# Shaping a nanobody against a Myxococcia DUF1499 protein

The target was a DUF1499 domain-containing protein from Myxococcia, possibly a single domain of the full protein. Its binding site consisted mostly of loops, with a little strand and helix alongside.

Target sequence: MTTSSCTTASDSARSKPIPKLLPCSDSPNCVSSDSPPGSHFVAPLVIEGSPKVAWATLVEKVSKWPRTEIVSEGKDALSLECRSSFFRFVDDVQVQLRASEGVIAVRSASRVGYTDFGVNRSRVEELRSELQKAGVVR

Starting nanobody: QVQLQESGGGLVQAGGSLRLSCAVSGISVRSYYMYWYRQAPGKQRELVAIIRPRGSPLYADSAKGRFTISRDNTKNTVYLQMDNLKPEDTAVYYCNAIGPAGDYWGQGTQVTVSS

Computed backbone of the complex, before any changes:
Amino acid sequence: MTTSSCTTASDSARSKPIPKLLPCSDSPNCVSSDSPPGSHFVAPLVIEGSPKVAWATLVEKVSKWPRTEIVSEGKDALSLECRSSFFRFVDDVQVQLRASEGVIAVRSASRVGYTDFGVNRSRVEELRSELQKAGVVR
Amino acid sequence: QVQLQESGGGLVQAGGSLRLSCAVSGISVRSYYMYWYRQAPGKQRELVAIIRPRGSPLYADSAKGRFTISRDNTKNTVYLQMDNLKPEDTAVYYCNAIGPAGDYWGQGTQVTVSS
């Protein structure tokens, strides 16, 4: 995801497609709310109240995650790298605000290895829990 | 008040077909992620099919080629066409809607496939 759009022209805005989440590979180290039913599926984050408030809250929460760097931040999209403290493994997290659909789409995937021992799914569910406690997600 | 009501379940012999309906009021199915889940006795609920506001329908491997999810925006209804049914498809089938106003569930409809 690139940095937030700098264009204000209506024609430019209308021609720019909404970025999609990367699909999951066959390895059981990826979950996505855009995945088909099965081991790669995770429910999207269902927004409670204002989409702008939910998005801002998500950005603030993830910016404070340990060993986490925001790699790309756009208006409605965010990419993160989450690193382990001991082995320097990297997991990629993508989130996309879909305000008109009332959800934030999410993907969490490991770059290397085969199994993640449920870490990527756990990360998404922990994020959901944080946002639920903040009252911005159901 | 949002309501989701499933219907169309019943008893069918293996190899047969059923069409489930999820009639929705209080929200527009056009704007919602619509899901079909099923739960067999003693098992965890599993997601079978998804139809999104935009994009192609998605199916579990166990359903591909046999089940078709569709949406009729005029009738505000979501369907699950189930063909070539097998005894392992026996379950209560639930409709779920996720979207701008929230996350809503129906009460379920029983499908029983005899061998």

Numbering runs sequentially along each chain and follows no antibody scheme. All structures were predicted, and all changes in binding were computed from them rather than measured.

At the start, the binder's Y35, L47 and I50 gathered around target F41, with L47 and I50 also meeting target P37. Target E101 took a hydrogen bond from binder Y33 and a salt bridge from binder R54, while CDR3 lay against target V46, E101 and R138. Each candidate was made from the working design, the best one found up to that point.

## CDR2 and CDR3 on either side of the site

The first candidate, L58A+D103N, was predicted to improve binding and became the working design. In CDR2, alanine kept the leucine's contact with target P36, and binder R52 now lay against target D34 and hydrogen-bonded to the backbone of target S33 and S35. In CDR3, the aspartate had only grazed target R138, and the asparagine sat just as loosely by target V46 and R138. Neither edit could be credited alone.

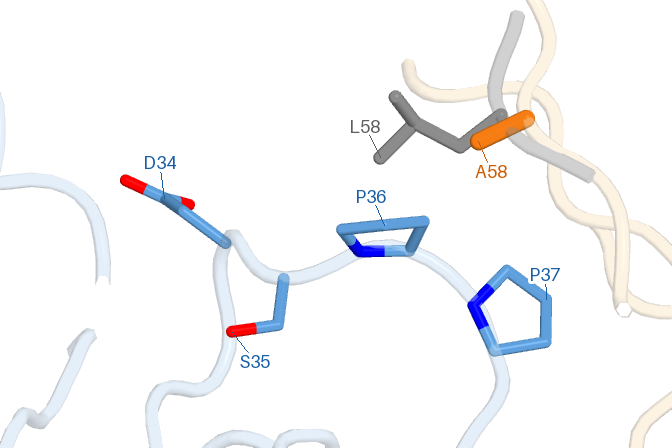
L58A beside target D34, S35, P36 and P37, with the old side chain in gray, the new one in orange and the target's residues in blue. The close-ups each come from a single predicted structure, whose polar contacts are dashed; the text counts only contacts that most of the models share.

G55R was also predicted to improve binding, and it was kept. The CDR2 glycine had made no lasting contact, whereas the arginine rested on target I18 and formed a salt bridge with target E101. Binder R54 also reached target I18 and the backbone of target K16. These gains probably outweighed the cost of bringing a positive charge near target R98.

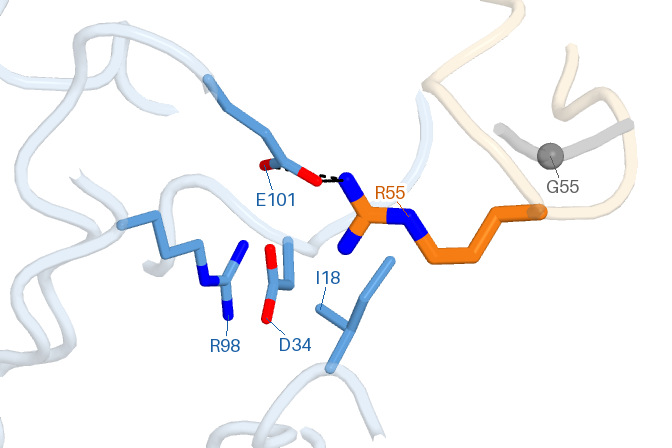
G55R with target I18, D34, R98 and E101.

With N103M, binding was predicted to improve again, so the edit was carried forward. Methionine settled against target V46, which the asparagine had merely brushed, although binder A101 lost its backbone hydrogen bond to target R138. A flexible, nonpolar side chain seemed the better partner for valine.

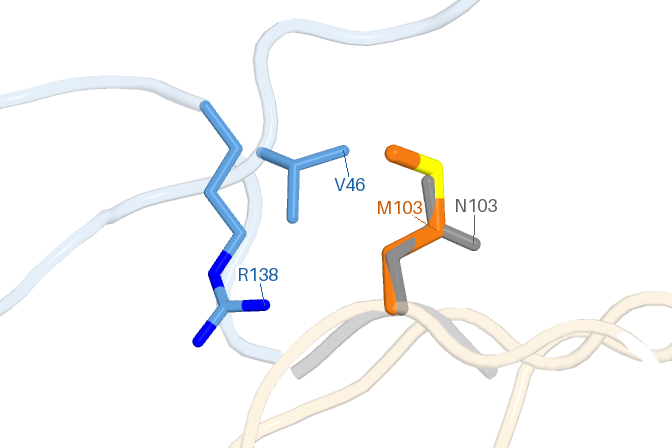
N103M with target V46 and R138.

P100G+M103E was predicted to impair binding severely and was dropped. The proline had rested on target E101 and the methionine on target V46, but their replacements only skimmed the surface. Glycine may have loosened CDR3, and glutamate gave up a hydrophobic contact without forming a salt bridge to target R138. Either could have driven the loss.

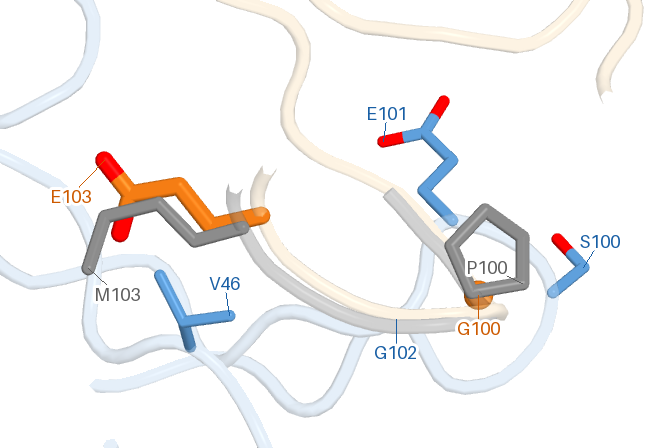
P100G+M103E with target V46, S100, E101 and G102.

## Around target D34 and E101

The CDR2 edit R52N was predicted to impair binding, so arginine stayed. It had touched target D34 and hydrogen-bonded to the backbone on either side, while asparagine held no stable contact and was probably too short to reach. Binder R54 shifted onto target R98 and E101, apparently without making up the difference.

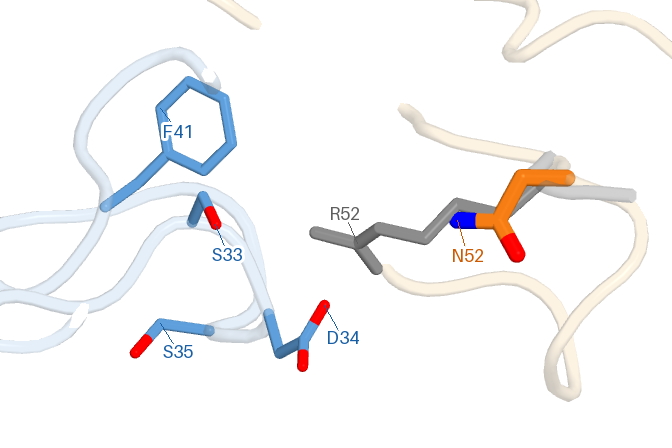
R52N with target S33, D34, S35 and F41.

In CDR1, Y33N was predicted to impair binding and was set aside. Asparagine preserved the hydrogen bond to target E101 but lost the ring's packing against target E101 and V103. Binder Y35 also left target F41, and binder R52 lost part of its hold. The ring therefore seemed to help seat the surrounding interface.

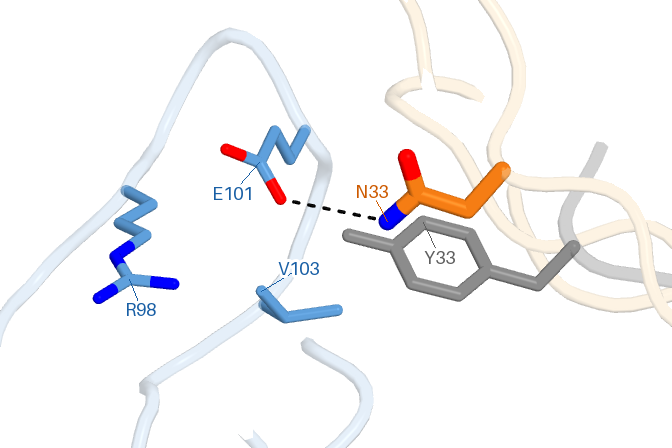
Y33N with target R98, E101 and V103.

S31N+P100R was predicted to leave binding about the same and was not adopted. Binder position 31 made no regular contact with either side chain. Arginine at binder position 100 kept the contact with target E101 and added target S100, suggesting that proline was replaceable if the packing survived.

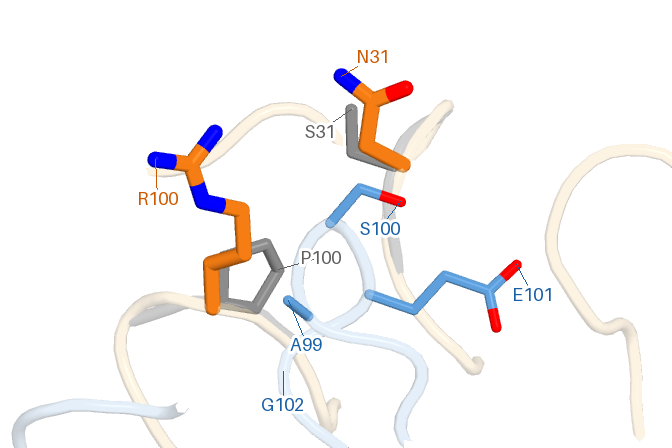
S31N+P100R with target A99, S100, E101 and G102.

Predicted binding also held level with R54G+I98A, and the working design stood. Binder R54, whose contacts varied between models, had no firm partner in this comparison, and neither did the glycine. Alanine at binder position 98 still met target V46, so little appeared to have been lost.

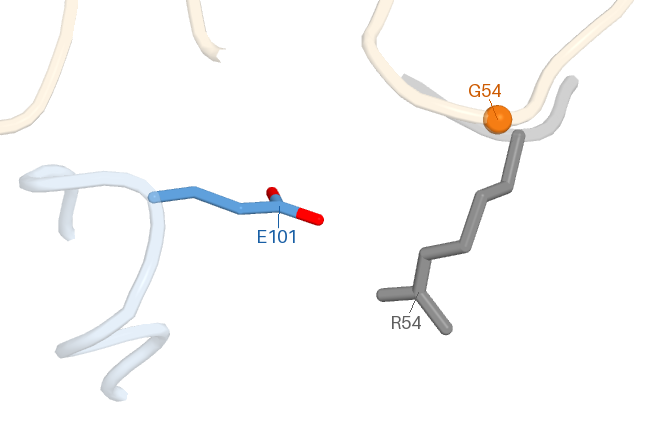
R54G with target E101.

## The surfaces facing target R138, E101 and F41

G102S, in the binder's CDR3, was predicted to impair binding and was discarded. Glycine had lain lightly against target V46 and R138, and serine gained a hydrogen bond to that arginine. The contacts did not explain the result, though the loop may have needed a backbone shape that favors glycine.

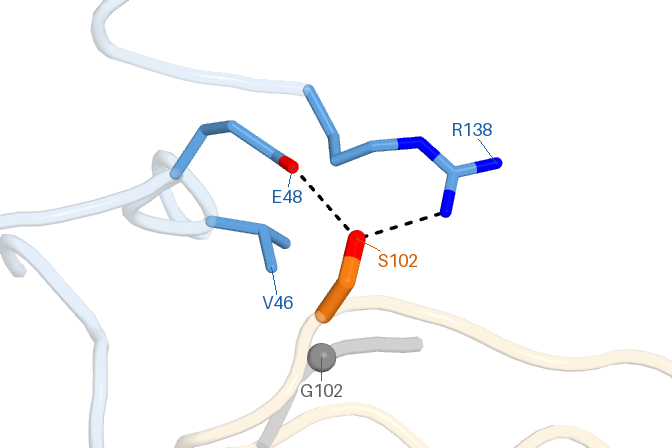
G102S with target V46, E48 and R138.

P53L was predicted to impair binding sharply, so proline remained. Leucine pressed against target E101, which the proline had scarcely reached, so added contact again failed to explain the outcome. Proline may have held the CDR2 turn in shape, or leucine may have shielded the glutamate from water.

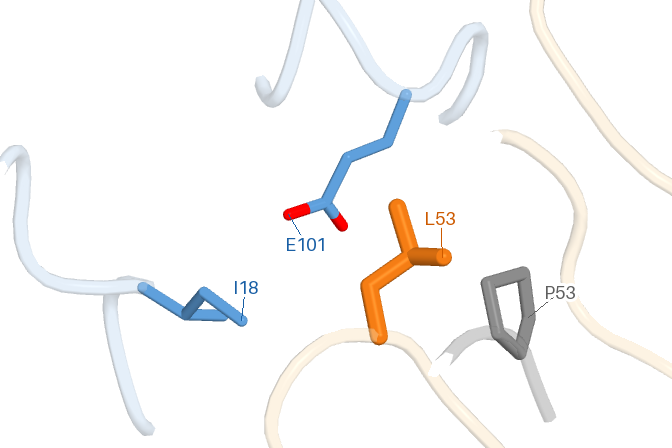
P53L with target I18 and E101.

The next candidate, Y35W, was predicted to impair binding greatly and was rejected. The CDR1 tyrosine had leaned on target F41, and tryptophan extended that contact to target A43 and P44. No lost contact accounted for this, but the larger ring may have fitted poorly among its binder neighbors.

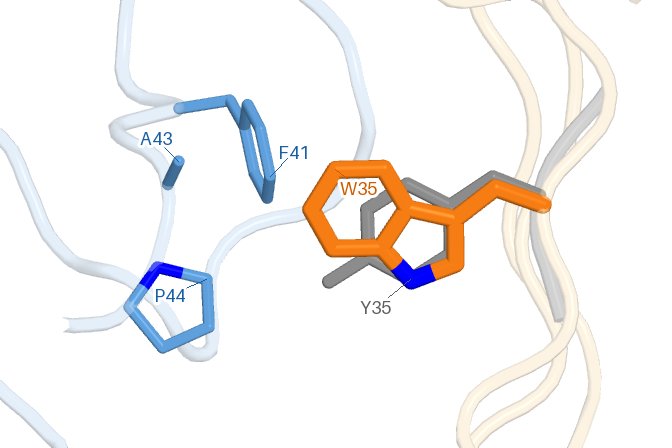
Y35W with target F41, A43 and P44.

## The CDR3 loop

G99Q+A101W was predicted to impair binding heavily and went no further. The original small residues had hovered by target E101, G102 and R138. The nanobody now adopted a different pose, with its Q99 making a backbone hydrogen bond to target Q94, and its W101 lying on target P19 and L22 and pairing with the latter's backbone. The added bulk was perhaps incompatible with the earlier arrangement.

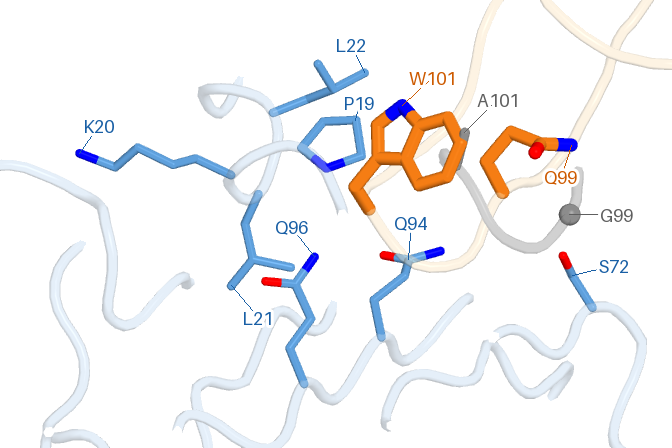
G99Q+A101W with target P19, L22 and Q94, the old binder laid onto the new pose.

Binder G102Y was likewise predicted to impair binding strongly and was not kept. The glycine had sat near target V46 and R138, but the tyrosine variant could not be placed reliably, leaving no contacts to interpret. Together with the serine result, this suggested a preference for glycine here.

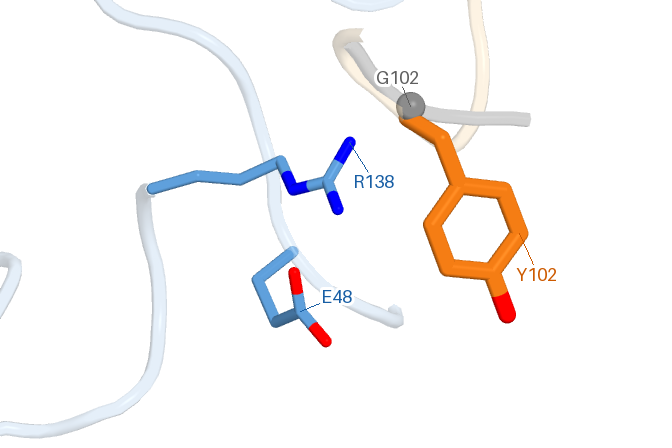
G102Y with target E48 and R138.

## Along the target's P36 loop

A58M+A101G was predicted to improve binding, and both edits entered the working design. Methionine covered target S35 as well as P36, while the CDR3 glycine gave up a faint contact with target R138. Binder R52 traded its packing and backbone hydrogen bonds for a salt bridge with target D34, also coming near the like charge of target R98. The gain plausibly arose around CDR2, but the edits were not tested separately.

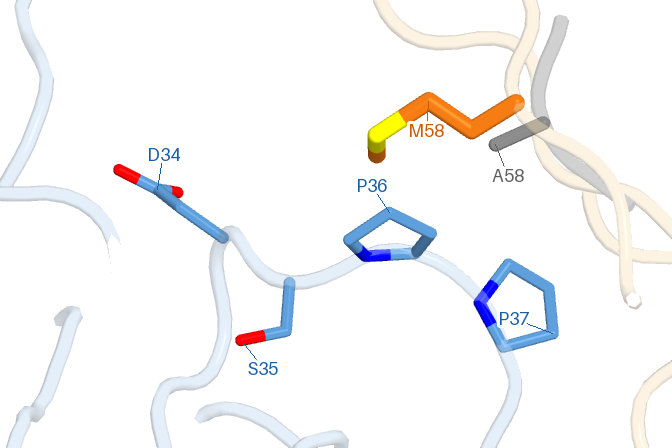
A58M with target D34, S35, P36 and P37.

M58F+Y59I was predicted to impair binding severely, leaving the working design unchanged. The methionine had lain along target S35 and P36, and the tyrosine had grazed target P36 and P37. No dependable pose emerged for the variant. A rigid ring may have fitted badly, or losing the tyrosine may have disturbed CDR2.

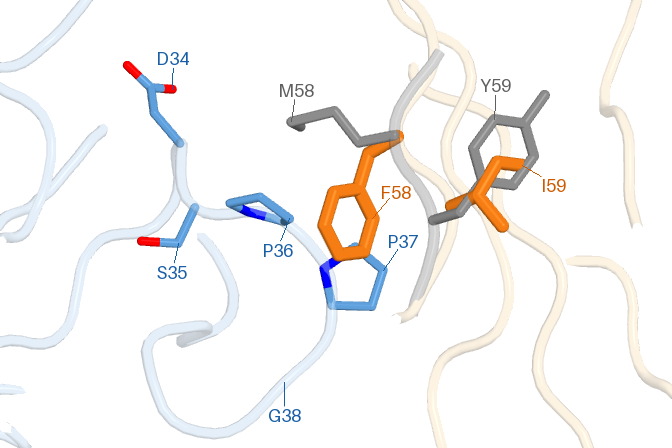
M58F+Y59I laid onto the earlier design's pose, with target D34 through G38.

## The interface as a whole

The best design carried G55R+L58M+A101G+D103M and was predicted to bind far better than the starting nanobody, with a confidently modelled interface.

Final sequence: QVQLQESGGGLVQAGGSLRLSCAVSGISVRSYYMYWYRQAPGKQRELVAIIRPRRSPMYADSAKGRFTISRDNTKNTVYLQMDNLKPEDTAVYYCNAIGPGGMYWGQGTQVTVSS

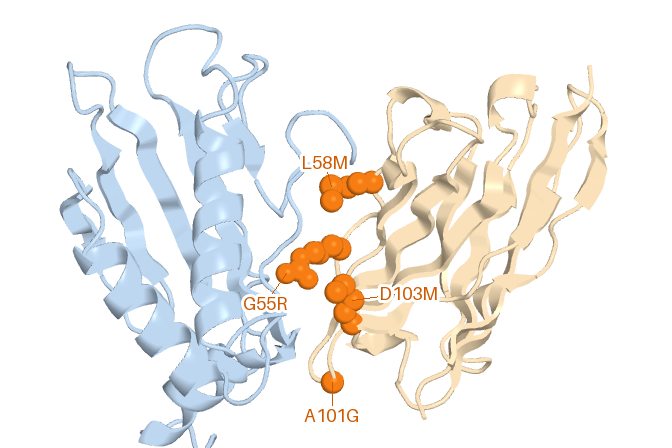
The final complex, with the target in pale blue, the binder in pale orange and the side chains that differ from the start as orange spheres.

The predictions favored a binder with Y35, L47 and I50 on the target's P37 and F41 patch, and with Y33 both packing and hydrogen-bonding around target E101. They favored long, positive side chains at binder positions 52 and 55, reaching target D34 and E101. Flexible methionines suited binder position 103 against target V46 and, on the evidence of a paired edit, position 58 against target S35 and P36. Binder positions 31, 54 and 98 appeared more forgiving, as did 100 when its packing was preserved.

The predictions also favored keeping the binder's P53 and G102. They argued against shortening its residues 33 or 52, enlarging 35 and, in paired edits, adding bulk at 99 and 101, combining G100 with E103, or combining F58 with I59. On this target, extra contact alone was a poor guide to predicted binding.